Fitting a nanobody to a bacterial DUF4258 protein

A surface that mixes charged side chains, nonpolar groups and exposed backbone poses a problem of balance: a binder must displace water from it while supplying partners for the polar groups it covers. The target here, a bacterial DUF4258 domain-containing protein, presents such a surface across its strands, loops and helices. The binder is a nanobody, and both chains are numbered sequentially, without an antibody numbering scheme. All structures and outcomes below are model predictions, untested by experiment.

Target sequence: MRHKWLPATLAGIRELAAQRKVRFTPKALQALAALDLGLDQEDACGVLLDLAPGDLVKRRVSRKTGEWMYVFEPTVAGTVIYVKMVLRDDCVVISFHDEGGEGDESD

Starting nanobody: QVQLVESGGGLVQPGRSLRLSCAASGYTYSIGYMAWYRQAPGKQRELVASIIGDDETDYADSVKGRFTISRDNGKNTVYLQMNSLKPEDTAVYYCNVGLEKYWGQGTQVTVSS

Predicted structure:
């Protein structure tokens, strides 16, 4: 099923990432460091810039805030990365880990 | 700052209709969950209707078939169409986002002969 909201959402993500208006939660920063891919936050911003429609997994409502959480699984250097974010005035990255990550995927 | 502003309340006779609106500001992007609650004097606030996205709706049993929640697609304005109003619908109606996190100031609905 094609999602009519997706093109605008991707444009929003790319604009925020291009402006470096991206913020990682402490959990997401820990997961980024644990990836063993040598990626820093700037590299992770680049991953967001390159997200494509085919990378979308789903969107879900945050139980705490009512906001959409977007889940993508881009491939980076041969590794599929689970990326979860909320869009505000910045892009808040909540999850950034590989398939072996032990992240809490609720909320 | 997130702000929710309700409008559309008033005094009406039983059997009549009212349409409530709530505008959520302080969000750059579309909100996924919006809801209406109500609170009658001396009672706890109760969920009346909720919507996820543009079309996933749920209703309290007491209002099913009479009330309809809707929203402008992709926008942060939600509506409550209240038909066949009864005295027991008398309450302050509140707009809500985020499972009890953000609330408006409320709009009074009074259904009385």
């Amino acid at each position: 099923m094609r999602h009519k909201w997706l093109p605008a959402t991707l444009a929003g993500i790319r604009e925020l990432a291009a402006q470096r208006k991206v913020r990682f939660t402490p959990k997401a920063l820990q997961a980024l460091a644990a990836l063993d891919l040598g990626l820093d936050q700037e590299d992770a911003c680049g991953v967001l810039l390159d997200l494509a429609p085919g990378d979308l997994v789903k969107r879900r409502v945050s139980r705490k805030t009512g906001e959409w959480m977007y889940v993508f699984e881009p491939t980076v250097a041969g590794t599929v990365i689970y990326v979860k974010m909320v869009l505000r005035d910045d892009c808040v990255v909540i999850s950034f880990h590989d398939e072996g990550g032990e992240g809490d995927e609720s909320d | 700052q997130v702000q929710l502003v309700e409008s559309g309340g008033g005094l009406v006779q039983p059997g009549r209709s009212l349409r409530l609106s709530c505008a959520a500001s302080g969000y750059t992007y579309s909100i996924g969950y919006m809801a209406w609650y109500r609170q009658a004097p001396g009672k706890q606030r109760e969920l009346v209707a909720s919507i996820i996205g543009d079309d996933e709706t749920d209703y309290a049993d007491s209002v099913k078939g009479r009330f309809t929640i809707s929203r402008d697609n992709g926008k942060n304005t939600v509506y409550l169409q209240m038909n066949s109003l009864k005295p027991e619908d008398t309450a302050v109606y509140y707009c809500n986002v985020g499972l009890e996190k953000y609330w408006g100031q409320g709009t009074q609905v009074t259904v009385s002969s």

Each variant is compared with the parent sequence, the best design up to that point. Mutations are always in the binder, and target residues are identified as such.

The first variant is Thr28→Lys + Tyr33→Phe + Gly98→Leu. In CDR1, Thr28 hydrogen-bonds to target Asp89, while Tyr33 rests against target Gly66 and pairs with its backbone. Gly98, in CDR3, only grazes the target's 63–66 loop. The variant is predicted to bind more tightly and becomes the parent sequence. Lys28 finds no steady partner, Phe33 keeps the tyrosine's contacts, and Leu98 lies against target Gly66 and Glu67. The pose shifts, bringing binder Leu99 onto target Thr65 and Gly66, and binder Asp54 into a salt bridge with target Arg59. Fuller coverage of the loop may help, though no mutation can be credited alone.

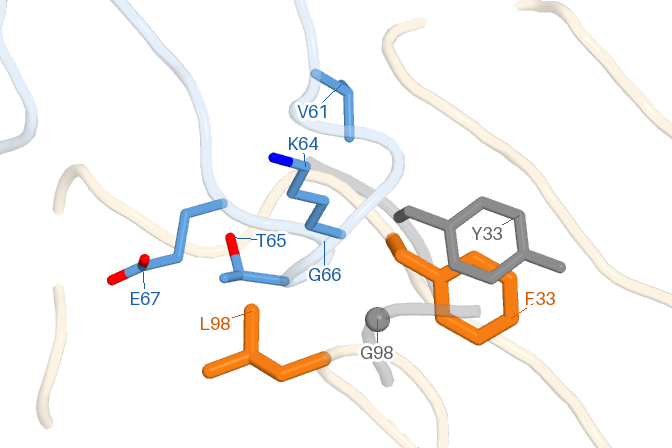
Gly98→Leu and Tyr33→Phe near target Thr65, Gly66 and Glu67, with old side chains in gray, new ones in orange and target residues in blue. Only one of the repeated predictions is pictured each time, with dashes for its possible hydrogen bonds; some don't hold up in repeat predictions, and the text doesn't count them.

Ile52→Asp alters a CDR2 side chain that lies against target Val61 and Arg63. Predicted binding is sharply down, and no reliable pose emerges. Although an arginine is nearby, the likely requirement is nonpolar contact, which a short carboxylate that is costly to dehydrate cannot supply.

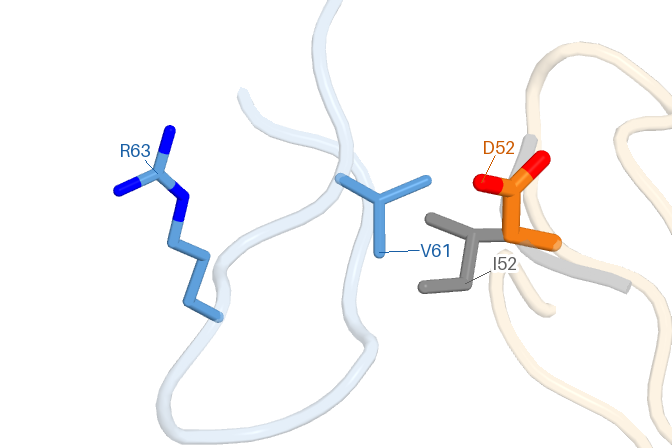
Ile52→Asp beside target Val61 and Arg63.

In Ser30→Asn + Ile31→Leu + Gly53→Leu, the original Ser30 and Ile31 hydrogen-bond through their backbones to target Trp68, and Gly53 brushes target Val61 and Trp68. Computed affinity is greatly diminished, with no dependable placement of the binder. Crowding at position 53 is one possible cause.

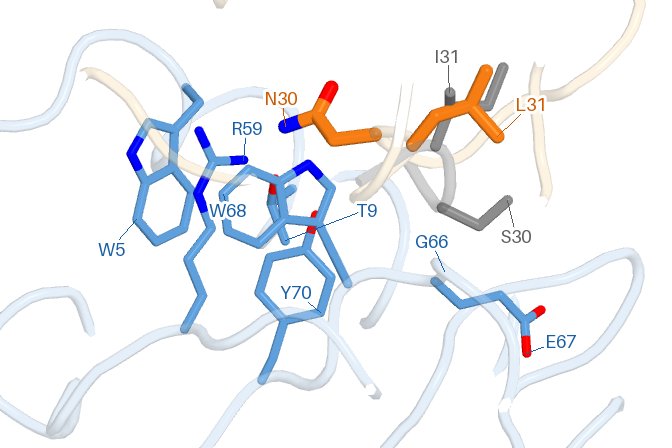
Ser30→Asn and Ile31→Leu, overlaid on the parent pose near target Arg59, Trp68 and Tyr70.

Gly32→Phe + Asp54→Thr + Glu56→Trp replaces a glycine whose backbone pairs with target Gly66, along with acids that bridge to target Arg59 and Arg63, respectively. With these mutations, modelled binding drops steeply and the pose becomes uncertain. Two negative charges are gone and a ring is placed where backbones meet, and either change could be responsible.

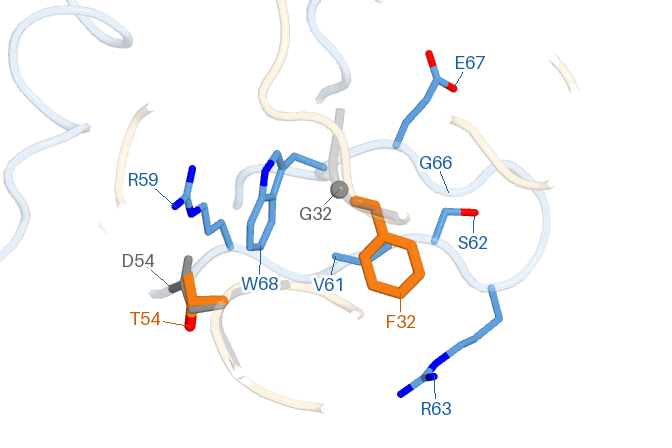
Gly32→Phe and Asp54→Thr, overlaid on the parent pose near target Arg59, Gly66 and Trp68.

Tyr27→Ile + Ile52→Gly + Asp54→Ile involves a glancing contact with target Asp89, the packing against target Val61 and Arg63, and the salt bridge to target Arg59, in that order. The variant is expected to bind far less tightly, and no convincing complex forms. Removing both a nonpolar contact and a charge pair probably leaves CDR2 with little grip.

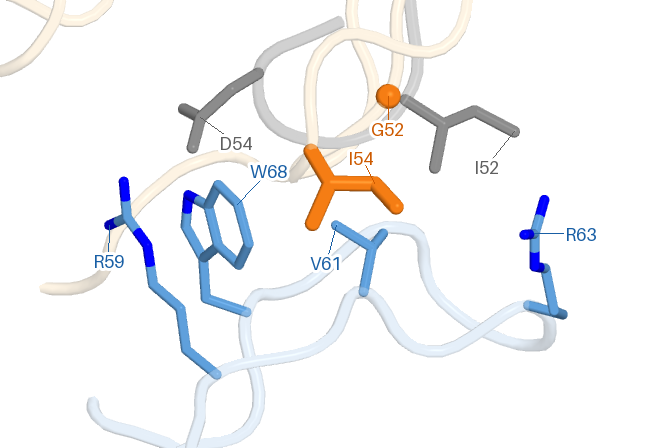
Asp54→Ile and Ile52→Gly, overlaid on the parent pose near target Arg59, Val61 and Arg63.

Next comes Tyr29→Phe + Ile52→Leu + Asp54→Glu. Tyr29 nestles among target Ala8, Thr9, Gly12 and Leu87, hydrogen-bonding to the Ala8 backbone and, through its own backbone, to target Tyr70. Ile52 and Asp54 hold the CDR2 contacts just described. The prediction is that binding is far down, with no trustworthy pose. All three mutations are conservative, which suggests that a hydroxyl, a branch point or a side chain's length matters somewhere among them.

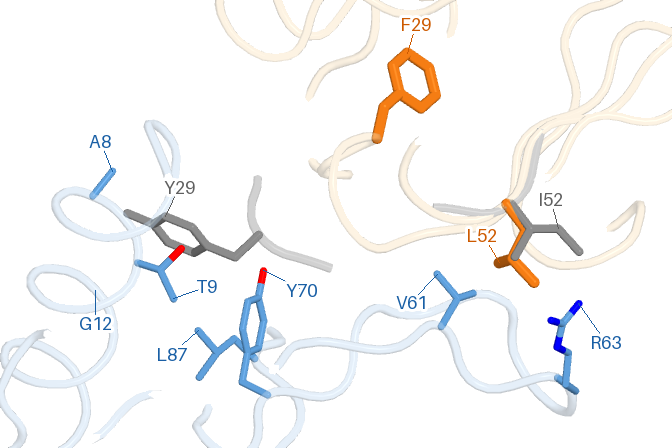
Tyr29→Phe and Ile52→Leu, overlaid on the parent pose near target Ala8, Leu87 and Val61.

Tyr29→Asn + Asp54→Asn + Leu98→Trp changes the same tyrosine, the partner of target Arg59, and the leucine against target Gly66 and Glu67. Predicted affinity is much reduced, and the binding mode is unresolved. Asparagine offers neither a ring nor a charge, so more than one contact may suffer.

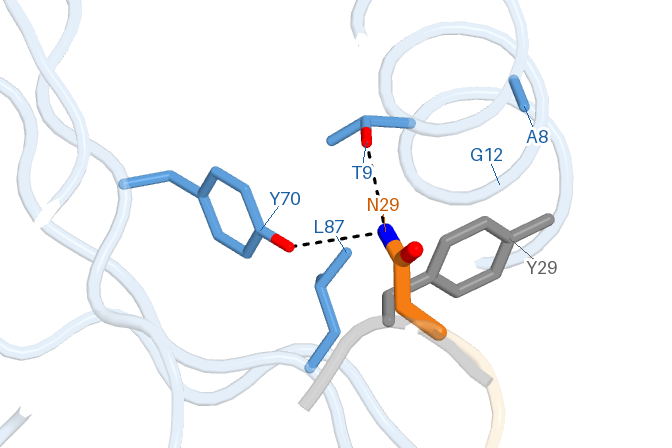
Tyr29→Asn near target Ala8, Thr9, Gly12, Tyr70 and Leu87.

Ile31→Leu + Phe33→Leu + Leu98→Trp varies the residue whose backbone bonds to target Trp68 and two that flank target Gly66. When these are combined, computed binding goes down. Leu31 loses the hydrogen bond, Leu33 keeps its backbone pairing but not its packing, and Trp98 meets target Arg63 and Gly66. Binder Asp54 also parts from target Arg59, and binder Leu99 from target Gly66, suggesting that the reshaped side chains unsettle the wider fit.

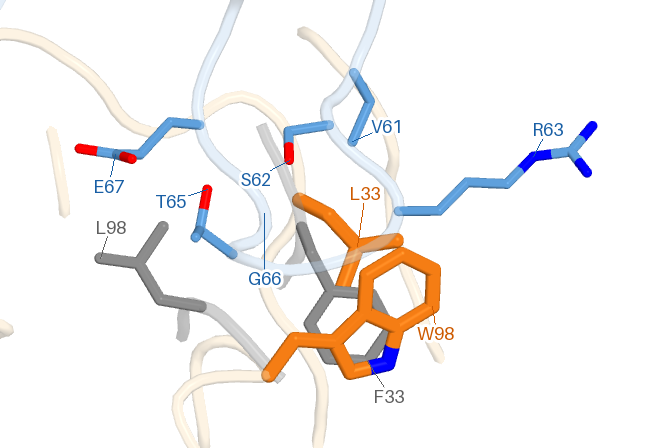
Leu98→Trp and Phe33→Leu near target Arg63, Gly66 and Glu67.

In Phe33→Tyr + Gly53→Ser + Leu98→His, the outgoing Phe33 and Leu98 cover target Gly66, while Gly53 lies close to target Val61 and Trp68. This variant is predicted to bind much more weakly, without a well-defined pose. Each replacement adds polarity, perhaps where it cannot be satisfied.

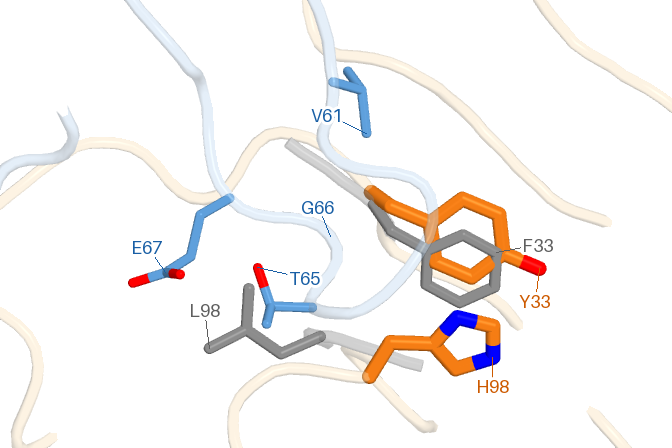
Leu98→His and Phe33→Tyr near target Thr65, Gly66 and Glu67.

Tyr29→Ile changes only the residue lodged among target Ala8, Thr9, Gly12 and Leu87. Modelled binding is sharply down, and no credible pose is found. Hydrophobicity alone is apparently insufficient here, since isoleucine lacks the tyrosine's reach, flat face and hydrogen-bonding group.

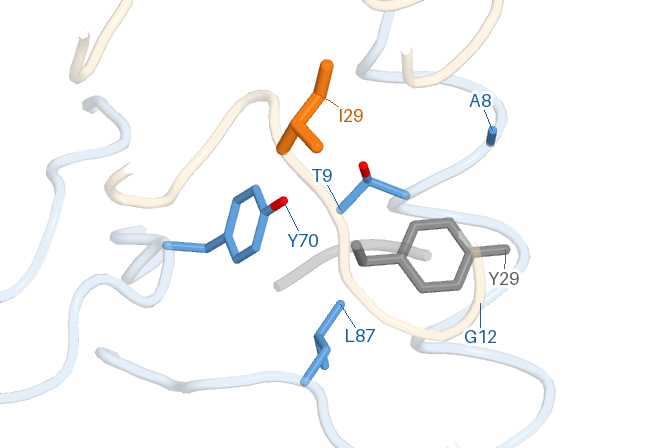
Tyr29→Ile, overlaid on the parent pose near target Ala8, Gly12 and Leu87.

Ser30→Ala + Glu56→Arg + Leu99→Met acts on a backbone pairing with target Trp68, a salt bridge to target Arg63, and packing along target Lys64 to Gly66, respectively. Predicted affinity improves, and this variant becomes the parent sequence. Ala30 only skims target Arg59, Trp68 and Tyr70, Arg56 has no steady partner, and Met99 lies along target Arg63, Thr65 and Gly66. Flexible methionine may suit the loop, but the contacts do not readily explain the gain. The Glu56 salt bridge is evidently dispensable in this combination.

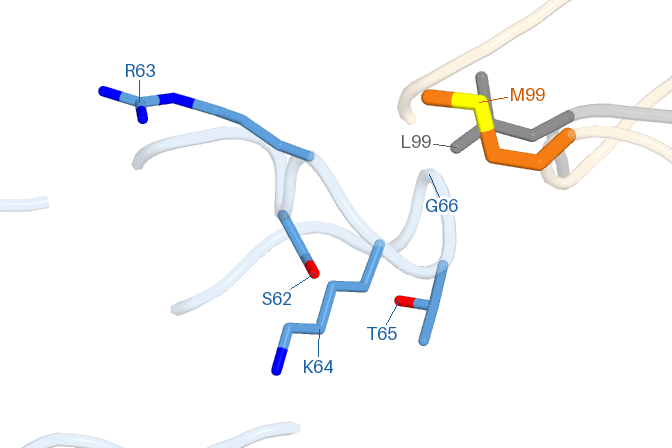
Leu99→Met beside the target loop from Arg63 to Gly66.

Tyr29→Phe + Gly32→Tyr + Gly53→Ser starts from a tyrosine that now rests on target Leu87 and Arg88, with the glycines next to target Gly66 and Trp68, respectively. With these mutations, expected binding falls steeply and the binder cannot be placed reliably. The glycine positions may have little spare room, though the missing hydroxyl could also contribute.

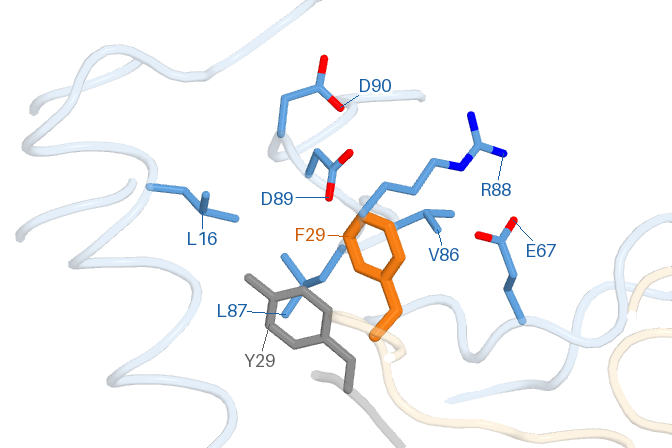
Tyr29→Phe, overlaid on the parent pose near target Leu16, Leu87 and Arg88.

For Lys28→Arg + Ala30→Thr + Phe33→Tyr, the parent has Lys28 now bridging to target Glu15, Ala30 near target Trp68, and Phe33 on target Gly66. The variant is computed to bind less tightly. Thr30 packs against target Trp68 and Tyr33 preserves the existing contacts, but Arg28 merely brushes target Leu16. The lost salt bridge is a plausible cause, as keeping a charge does not ensure keeping its partner.

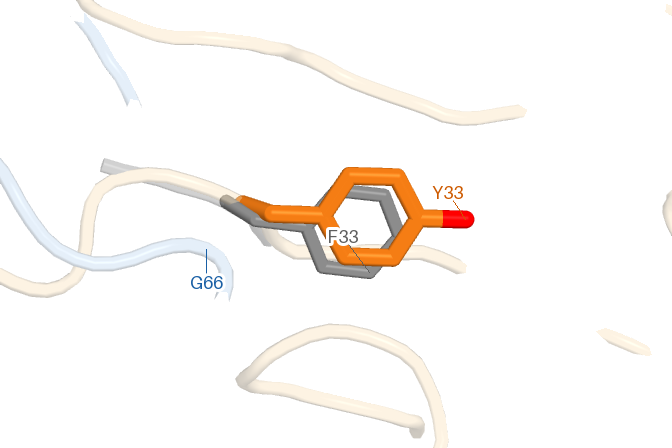
Phe33→Tyr beside target Gly66.

Ala30→Asp replaces a methyl group in loose contact with target Arg59, Trp68 and Tyr70. Predicted binding is up, and the mutation joins the parent sequence. Asp30 forms a salt bridge with target Arg59, which binder Asp54 also engages, and binder Tyr29 gains a hydrogen bond to the backbone of target Arg88. The exposed guanidinium probably has room for a second carboxylate, tying CDR1 and CDR2 to one anchor.

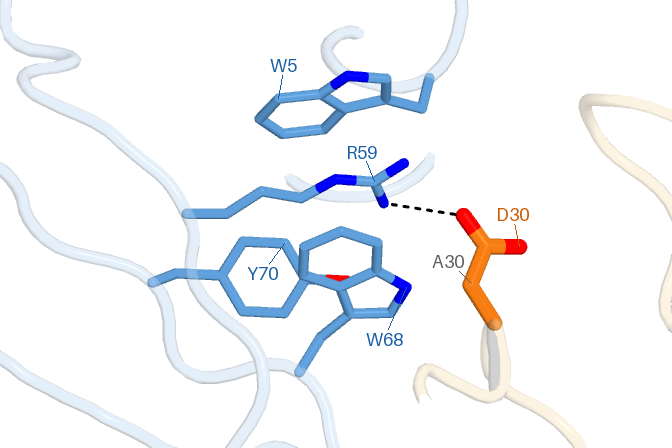
Ala30→Asp near target Arg59, Trp68 and Tyr70.

Lys28→Tyr + Tyr29→Lys + Leu98→Asn alters the partner of target Glu15, the ring on target Leu87 and Arg88, and the leucine on target Gly66 and Glu67. Modelled affinity is greatly diminished, with no secure pose. Trading a charge pair and two packing groups for unlike chemistry probably weakens both binder loops.

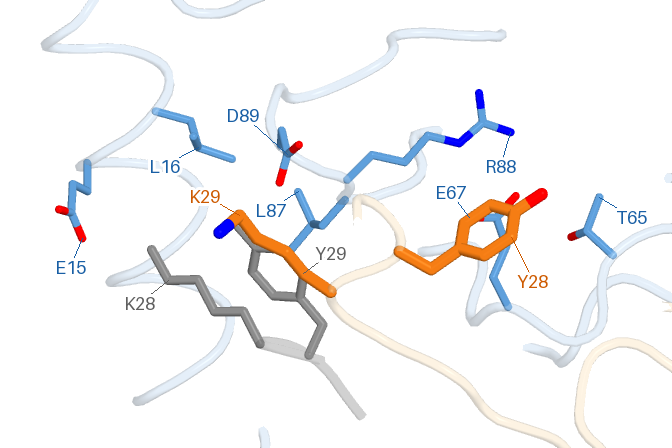
Tyr29→Lys and Lys28→Tyr near target Glu15, Leu87 and Arg88.

In Tyr27→Trp + Tyr29→Trp + Asp54→Leu, Tyr27 initially grazes target Glu67 and Leu87, Tyr29 engages target Leu87 and Arg88, and Asp54 bridges to target Arg59. With this set, predicted binding drops substantially. Trp27 remains peripheral, while Trp29 extends its packing to target Gly12 and Leu16 and hydrogen-bonds to the backbones of target Leu87 and Arg88. Leu54 has no steady contact, so the lost charge pair may outweigh the larger aromatic surface.

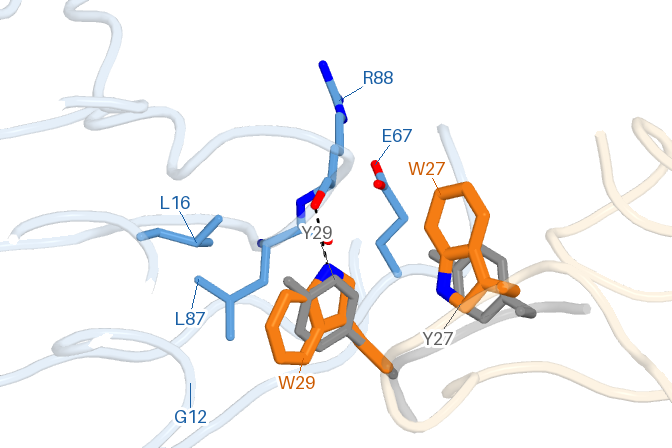
Tyr29→Trp and Tyr27→Trp near target Leu16, Glu67, Leu87 and Arg88.

The best design therefore carries Thr28→Lys + Ser30→Asp + Tyr33→Phe + Glu56→Arg + Gly98→Leu + Leu99→Met. It is predicted to bind far better than the starting nanobody, although confidence in its modelled interface is only moderate.

Final nanobody: QVQLVESGGGLVQPGRSLRLSCAASGYKYDIGFMAWYRQAPGKQRELVASIIGDDRTDYADSVKGRFTISRDNGKNTVYLQMNSLKPEDTAVYYCNVLMEKYWGQGTQVTVSS

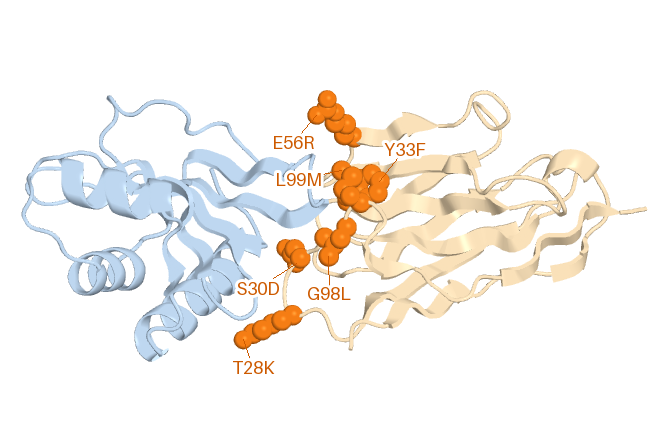
The final complex, with the target in pale blue, the binder in pale orange and side chains that differ from the start as orange spheres.

For this target, the predictions favor aspartates at binder positions 30 and 54 around target Arg59, and Lys28 opposite target Glu15. They favor Tyr29 against target Leu87 and Arg88, Ile52 against target Val61, and nonpolar Phe33, Leu98 and Met99 around the target's 63–66 loop, with binder residues 32 and 33 pairing with the Gly66 backbone. Binder Arg56 sits near the like charge of target Arg63 and is not shown to help by itself. The clearest things to avoid, each tested alone, are aspartate at 52 and isoleucine at 29. Replacing Asp54 or enlarging Gly32 or Gly53 is also disfavored, though that evidence comes only from combined mutations.